The binder covers a largely helical patch of carbonic anhydrase, where charged side chains surround a tryptophan and a phenylalanine at the point where one helix gives way to a loop. The effects described here come from a structure prediction model, so both structures and outcomes are computed and may differ from real binding.

Target sequence: MEFASAINCMDGRTQEPVINWLKANYGVKYVDMITEAGPIKIISENSDSCIINSIRERLDISIKAHGSKLIAIVGHYDCAKNPESKNVQIKQIRECINIIKEWFEIEIIGLWVNENWQVEKI

Starting binder, a nanobody: EVQLVESGGGLVQPGGSLRLSCAASGFKLIFRSLSWVRQAPGKGLEWIGRIFAGGEEKYNPSLESLVTISRDNSKNTLYLQMNSLRAEDTATYYCARTRYSLDTSSFRILYWGQGTTVTVSS

Backbone model:
């Protein structure tokens, strides 16, 4: 497995923790970072069709051109555009998984970046 | 309003071929998965296969050699090509809007079209 995709918040505090976790736990060489401001809220609520279309297109490139076999959907502590509790963000992540499973036949996992900026698998 | 309208059914001789169509409206096939299912007289539902929004196909292993799912995104239409038809393939064929459920780790049917009847008989 050479590539994975991560749907991740643009929040700079989360980028390296998620990249490093995926490299360590899935042995990927590269992580395609697909970022938005609070992406799990946008996808789970279907709140911006242009942004959602862009995410899907970038995932398509990651899967078909780079050969990604894994998508990580990431929520995190202290998200400015999604200021919900961990439990609410977990529900949002689960809905994102349901939605993206209709887009592609691929393994999808949920990740949480906690208050210590460490990654937990959901 | 979401609609699924199947067509192309009819009487066909054993060994023959038939292509069914499903015109979808109210959503785009590039964003949703769709399935073909069938129900023979007096029998339960049998899943034939699914096409993911990204274009990949997954088939019931017992039917994989007999059927091919395809789509035309510009017409928002799903197709089922059936070959080497047998009397046991007599059934009503439905196009179904499906949605992934993480709770069951499976796709479930949200709604169906009206169906199109295929009769394989001399």
């Amino acid at each position: 497995m050479e590539f994975a995709s991560a749907i991740n918040c643009m929040d700079g505090r989360t980028q390296e923790p998620v990249i490093n976790w995926l490299k360590a736990n899935y042995g990927v060489k590269y992580v395609d970072m697909i970022t938005e401001a609070g992406p799990i809220k946008i996808i789970s609520e279907n709140s911006d069709s242009c942004i959602i279309n862009s995410i899907r297109e970038r995932l398509d490139i990651s899967i078909k051109a780079h050969g990604s076999k894994l998508i990580a959907i990431v929520g995190h502590y202290d998200c400015a555009k999604n200021p919900e509790s961990k439990n609410v963000q977990i529900k949002q992540i689960r809905e994102c998984i349901n939605i993206i499973k209709e887009w592609f036949e691929i393994e999808i996992i949920g990740l949480w970046v906690n208050e210590n900026w460490q990654v937990e698998k959901i | 309003e979401v609609q699924l309208v199947e067509s192309g059914g009819g009487l066909v001789q054993p060994g023959g071929s038939l292509r069914l169509s499903c015109a979808a409206s109210g959503f785009k096939l590039i964003f949703r998965s769709l399935s073909w299912v069938r129900q023979a007289p007096g029998k339960g539902l049998e899943w034939i296969g699914r096409i993911f929004a990204g274009g990949e196909e997954k088939y019931n292993p017992s039917l994989e050699s007999l059927v091919t799912i395809s789509r035309d995104n510009s017409k928002n239409t799903l197709y089922l090509q059936m070959n080497s038809l047998r009397a046991e393939d007599t059934a009503t064929y439905y196009c179904a809007r499906t949605r992934y459920s993480l709770d069951t780790s499976s796709f479930r049917i949200l709604y169906w079209g009206q169906g199109t009847t295929v009769t394989v008989s001399s």

Residues are numbered sequentially along each chain, without an antibody scheme. At the start, the binder's CDR1 loop meets target Asn53, Arg56 and Glu102. CDR2 lies against target residues Lys101 to Glu105, and CDR3 follows the target helix from Arg94 to Glu102. Each step makes its swaps in the best design so far.

Step 1. What do p.Phe52Met and p.Glu56Tyr do in CDR2?

Prediction: The variant is far less likely to bind, by the model. Binder Phe52 rested along target Lys101 to Glu105, while binder Glu56 only grazed target Glu105. Losing the ring may matter, but the variant cannot be placed reliably, so its contacts are unknown. The starting design stays.

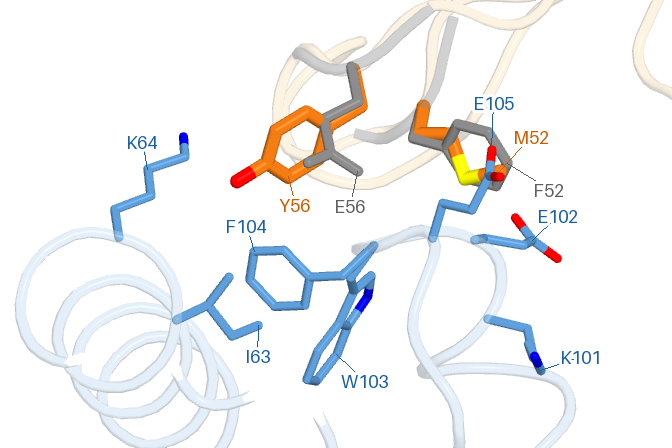
Swaps p.Phe52Met and p.Glu56Tyr overlaid on the earlier pose near target Lys101 to Glu105, with old side chains gray, new ones orange and target residues blue. Only one of the repeated predictions is pictured each time, with dashes for its possible hydrogen bonds; the text counts only contacts that most of the models share.

Step 2. How does the binder fare with p.Ser33Glu and p.Tyr100Asn?

Prediction: Modelled affinity is far lower, and both swaps are dropped. Binder Ser33 touched target Glu102, and binder Tyr100 lay against target Asn98 and Lys101. No dependable pose emerges, leaving repulsion between glutamates and the loss of an aromatic surface as untested explanations.

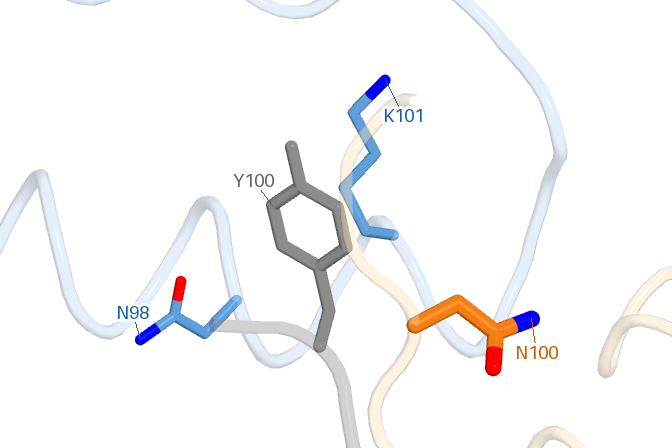
Swap p.Tyr100Asn overlaid on the earlier pose, with target Asn98 and Lys101.

Step 3. What follows from p.Ser101Asp in CDR3?

Prediction: Affinity is predicted to be higher, and the swap is kept. Serine and aspartate both just brush target Asn98. Elsewhere, binder Ser33 gains a backbone hydrogen bond to target Glu102, which loses its salt bridge to binder Arg97 and its contact with binder Arg99. These mixed changes do not clearly explain the gain.

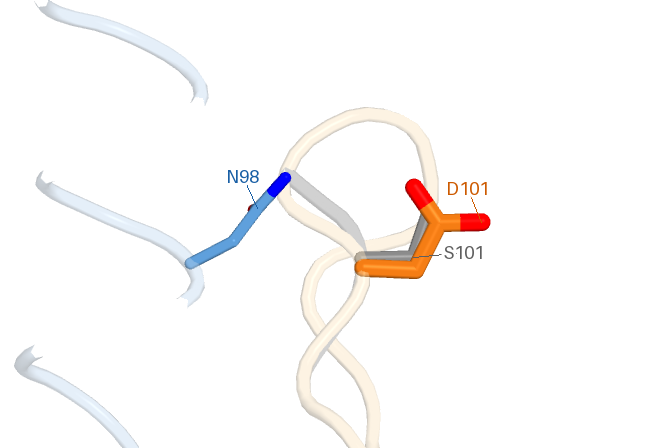
Swap p.Ser101Asp beside target Asn98.

Step 4. What happens with p.Ser33Ala and p.Ala53Gly?

Prediction: The model finds this design far more likely to bind, so both swaps carry forward. Binder Ala33 keeps the serine's contacts with target Glu102. Binder Gly53 hydrogen bonds to the backbones of target Glu102 and Trp103, where alanine bonded only to the first. Binder Ile30 now reaches target Arg56, and binder Phe31 reaches target Trp103. Smaller side chains may let the loops settle closer, though neither swap can be credited alone.

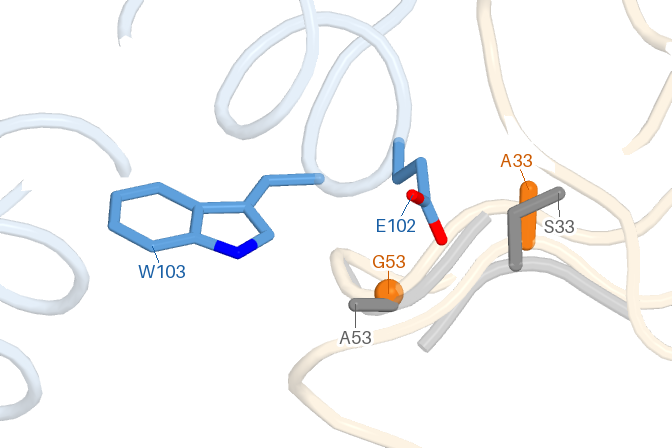
Swaps p.Ala53Gly and p.Ser33Ala with target Glu102 and Trp103.

Step 5. How do p.Gly54Tyr and p.Tyr100Ala compare with the best design so far?

Prediction: They give far lower predicted affinity and are set aside. Binder Tyr54 adds contacts with target Arg56, Asp60, Trp103 and Phe104, but lacks glycine's backbone hydrogen bond to target Lys64, and CDR1 loses contacts. Binder Ala100 still touches target Lys101 but no longer Asn98. The added bulk may displace CDR1, while the missing ring may loosen CDR3.

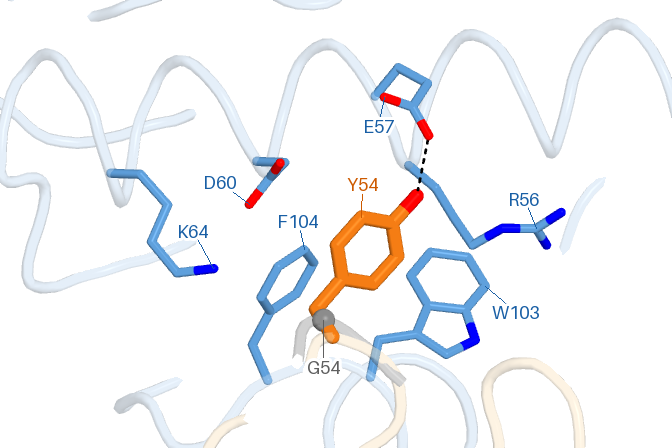
Swap p.Gly54Tyr among target Arg56, Asp60, Lys64, Trp103 and Phe104.

Step 6. What is the effect of p.Thr98Lys with p.Asp103Phe?

Prediction: Binding becomes far less likely in the model, and neither swap stays. Binder position 98 hardly meets target Glu102 with either side chain. Binder Asp103 formed a salt bridge with target Arg94, whereas phenylalanine finds no lasting partner. That lost charge pair is a plausible cause, but it is not isolated here.

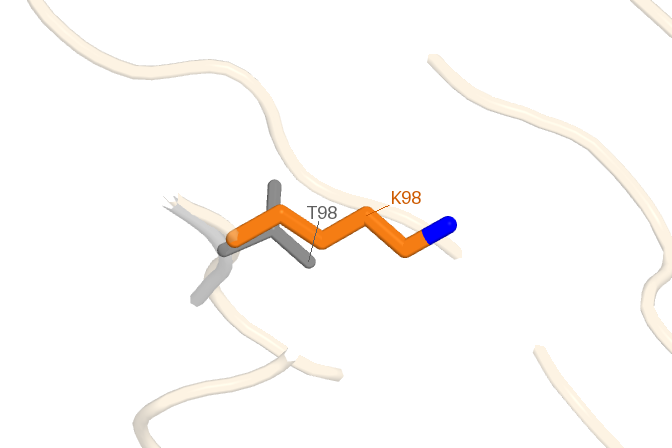
Swap p.Thr98Lys, with no target residue close enough to draw.

Step 7. What does p.Phe52Val do alone?

Prediction: Computed affinity is about the same, and the binder retains Phe52. Valine preserves the contacts with target Glu102, Phe104 and Glu105 and adds Trp103. Binder Arg50 gains a salt bridge to target Glu105, while CDR1 gives up some contacts. An aromatic ring therefore seems dispensable at this position.

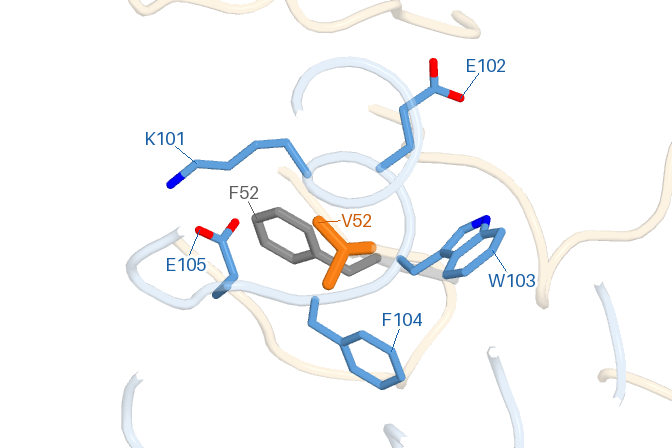
Swap p.Phe52Val against target Lys101 to Glu105.

Step 8. How does p.Ser106Asp in CDR3 play out?

Prediction: The variant is about as likely to bind, by the model, and is not adopted. Neither serine nor aspartate makes a consistent contact with the target, which probably explains why the added charge matters little.

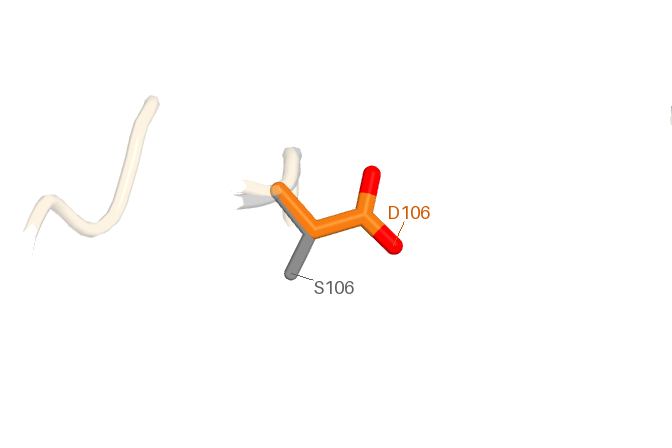
Swap p.Ser106Asp, with no target residue within drawing distance.

Step 9. What comes of p.Arg99Phe and p.Leu102His?

Prediction: Expected affinity is far lower, so the pair is discarded. Binder His102 keeps leucine's contacts with target Arg94, Ile97 and Asn98. Binder Phe99 cannot replace arginine's salt bridge to target Glu95, and the bridge from binder Asp103 to target Arg94 also goes. A restored bridge between binder Arg97 and target Glu102 apparently does not compensate.

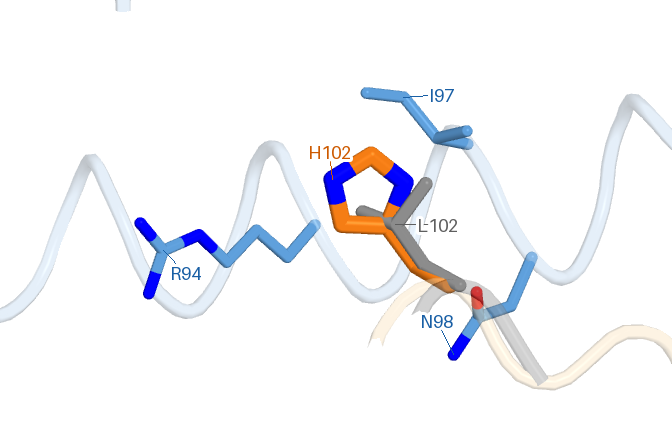
Swap p.Leu102His with target Arg94, Ile97 and Asn98.

Step 10. Where do p.Arg32His and p.Gly54Ser lead?

Prediction: This design is more likely to bind, by the model, and becomes the best design so far. Binder His32 replaces arginine's salt bridge to target Glu102 with a hydrogen bond. Binder Ser54 keeps glycine's bonds to target Lys64 and Trp103, adds a hydrogen bond to the Trp103 backbone and touches target Phe104. Binder Phe107 also regains target Lys101. A small hydroxyl side chain seems to suit this exposed backbone, although either swap could supply the gain.

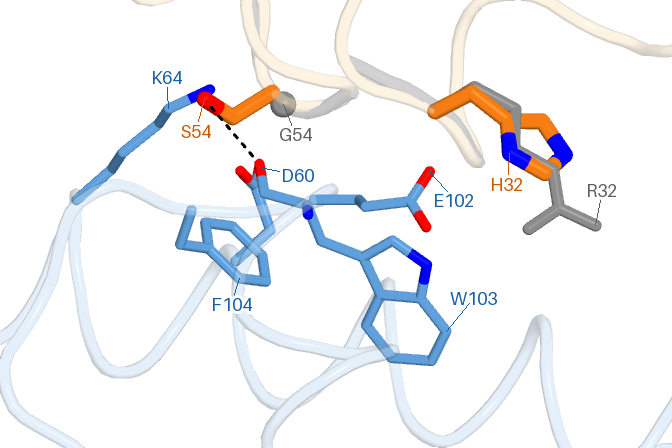
Swaps p.Gly54Ser and p.Arg32His near target Lys64, Glu102, Trp103 and Phe104.

Step 11. What about p.Leu29Phe together with p.Glu56Phe?

Prediction: The pair lowers predicted affinity and is left behind. Binder position 29 has no stable target contact before or after. Binder Phe56 rests on target Glu105, removing a close pairing of negative charges, but binder Phe107 loses target Lys101. The contacts give no clear reason for the decline.

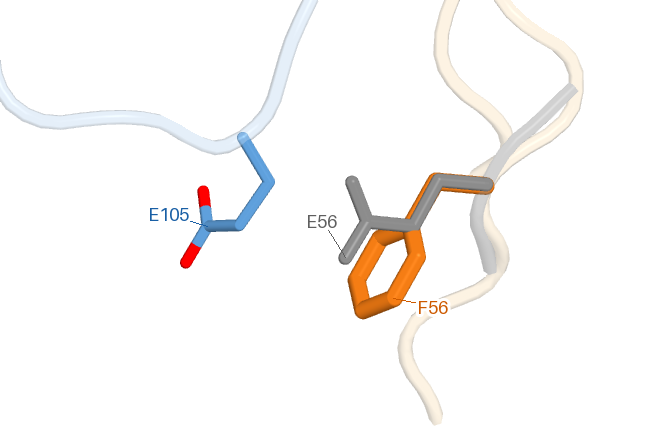
Swap p.Glu56Phe beside target Glu105.

Step 12. And what does p.Glu56Phe do by itself?

Prediction: Modelled affinity is essentially unchanged, so binder Glu56 remains. The ring again lies against target Glu105, suggesting that the like charges cost little. The previous decline thus points to p.Leu29Phe, alone or in combination, perhaps through the shape of CDR1.

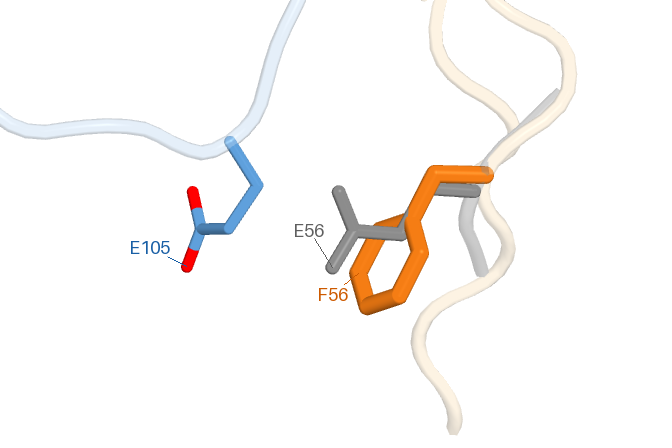
The single swap p.Glu56Phe with target Glu105.

Step 13. How does the design respond to p.Thr98His and p.Tyr100Gln?

Prediction: By the model it is far less likely to bind, and both swaps are dropped. Binder position 98 still only skims target Glu102. Binder Gln100 scarcely reaches target Asn98, where tyrosine covered both Asn98 and Lys101. Binder Leu102 loses its backbone hydrogen bond and binder Phe107 its packing, suggesting a wider disturbance of CDR3.

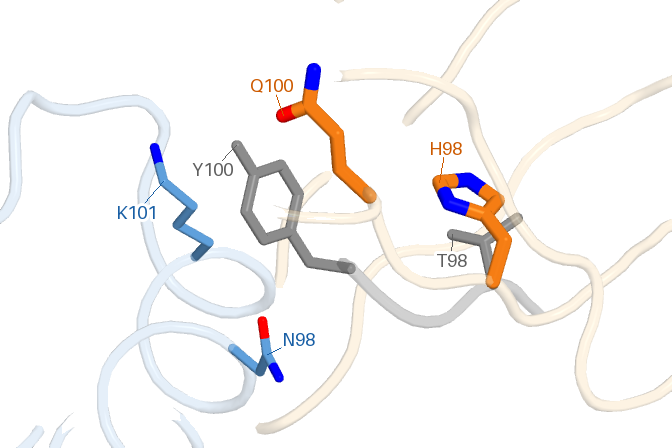
Swaps p.Tyr100Gln and p.Thr98His with target Asn98 and Lys101.

Step 14. What results from p.Phe52Met and p.Phe107Leu?

Prediction: Far lower computed affinity rules the pair out. Binder Met52 keeps target Phe104 and trades Glu105 for Glu102 and Trp103. Binder Leu107 only grazes target Glu102, whereas the ring lay across Lys101 and Glu102. Since binder position 52 tolerated valine earlier, suspicion falls on position 107, but methionine has not been tested alone.

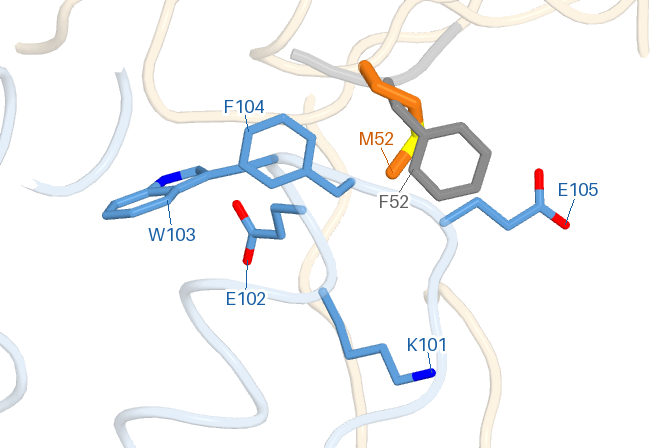
Swap p.Phe52Met along target Lys101 to Glu105.

Step 15. What do p.Phe31Tyr and p.Ser54Val change?

Prediction: The model rates binding as far less likely, and neither is kept. Binder Tyr31 hydrogen bonds to target Asn53 but no longer packs against target Trp103. Binder Val54 loses the backbone bond to target Lys64 and serine's extra bond to target Trp103. Valine is branched and has no hydroxyl, so it may fit poorly here, though the tyrosine could also contribute.

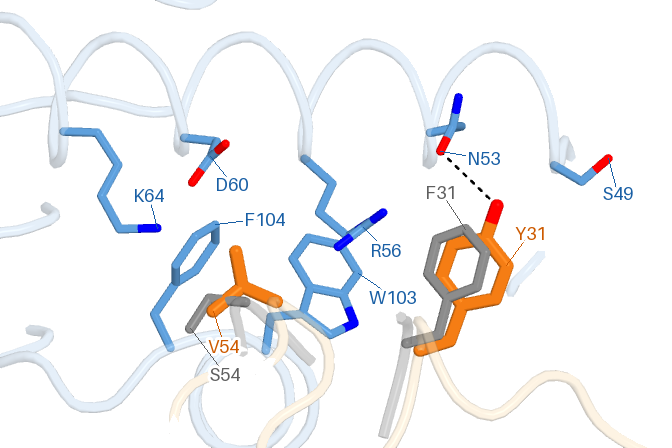
Swaps p.Phe31Tyr and p.Ser54Val among target Asn53, Arg56, Lys64, Trp103 and Phe104.

Step 16. How do p.Gly53Phe and p.Glu56Tyr fare?

Prediction: Affinity comes out far lower in the model, and the best design so far stands. Binder Phe53 contacts target Arg56, Trp103 and Phe104 but forfeits glycine's backbone bond to Trp103, and binder Ile30 and Phe31 lose contacts. Binder Tyr56 rests on target Glu105, as phenylalanine did harmlessly. Crowding at binder position 53 is therefore the likelier explanation.

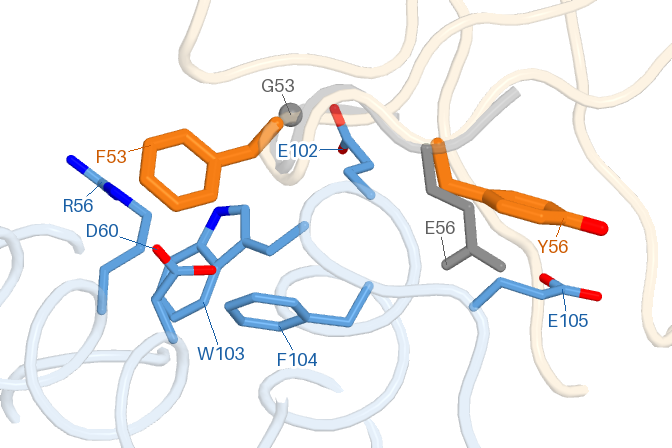
Swaps p.Gly53Phe and p.Glu56Tyr near target Arg56 and Glu102 to Glu105.

Step 17. What happens with p.Asp101Gly?

Prediction: The variant is far less likely to bind, by the model, so binder Asp101 stays. Aspartate only brushed target Asn98, and glycine only brushes target Lys101. Yet binder Tyr100 and Leu102 lose their respective packing and hydrogen bond with target Asn98, and binder Asp103 loses its bridge to target Arg94. Aspartate may hold CDR3 in a shape that flexible glycine cannot maintain.

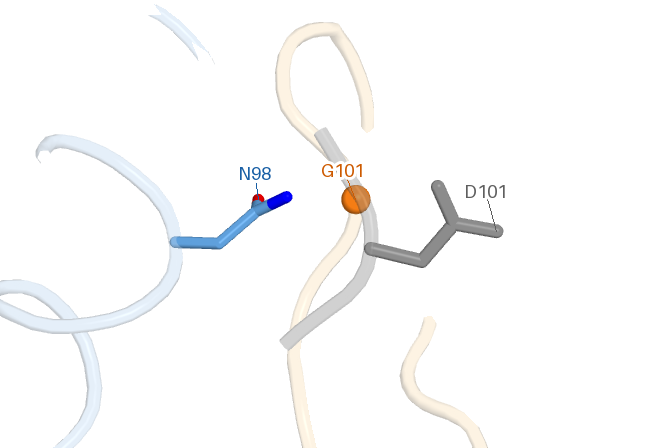
Swap p.Asp101Gly beside target Asn98.

Step 18. What follows from p.Phe52Tyr and p.Asp103Trp?

Prediction: Expected affinity is far lower, and the pair is dropped. Binder Phe52 touched target Phe104 and Glu105, and binder Asp103 paired with target Arg94. Tryptophan cannot form that salt bridge, but without a trustworthy pose the cause remains uncertain.

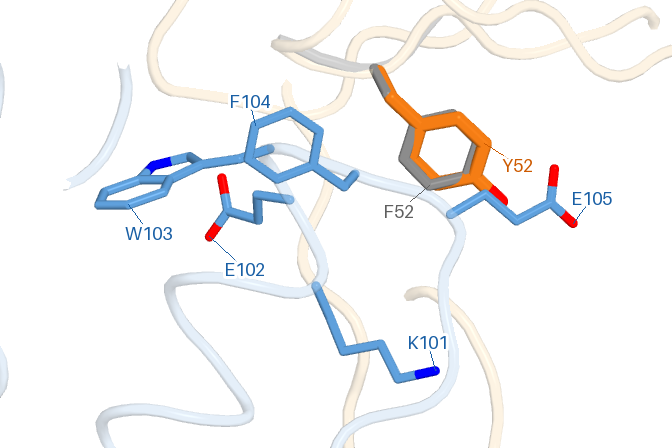
Swap p.Phe52Tyr overlaid on the earlier pose, with target Lys101 to Glu105.

The best design overall comes from step 10 and carries p.Arg32His, p.Ser33Ala, p.Ala53Gly, p.Gly54Ser and p.Ser101Asp. Its predicted affinity is far higher than that of the starting design, and its interface is modelled with confidence.

Final sequence: EVQLVESGGGLVQPGGSLRLSCAASGFKLIFHALSWVRQAPGKGLEWIGRIFGSGEEKYNPSLESLVTISRDNSKNTLYLQMNSLRAEDTATYYCARTRYDLDTSSFRILYWGQGTTVTVSS

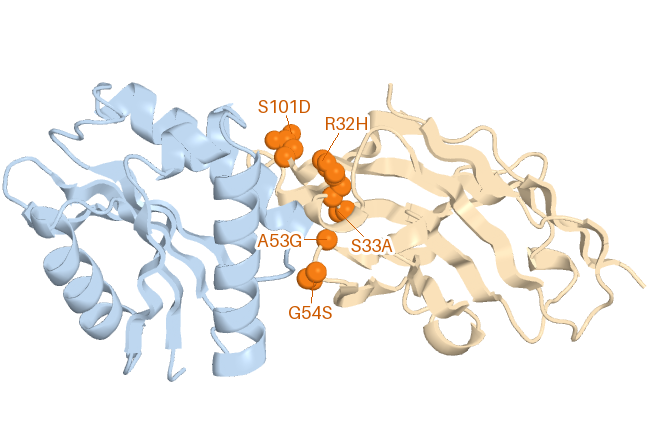
The whole final complex, with the target pale blue, the binder pale orange and side chains that differ from the start as orange spheres.

Against this target, the predictions favor small binder residues around the helix end at target Glu102 and Trp103. Binder Ala33, Gly53 and Ser54 make backbone hydrogen bonds there, supported by a hydrogen bond from binder His32 and packing from binder Phe31. Binder position 52 accepts either of the hydrophobic residues phenylalanine and valine, while positions 56 and 106 each tolerate a change of charge.

Along the helix, the predictions favor aromatic rings at binder positions 100 and 107 and complementary charges, with binder Arg99 facing target Glu95 and binder Asp103 facing target Arg94. They also favor binder Asp101, despite its minimal direct contact. Glycine there is best avoided. So, on the evidence of paired swaps, are bulky side chains at binder positions 53 and 54 and the removal of those CDR3 rings and salt bridges.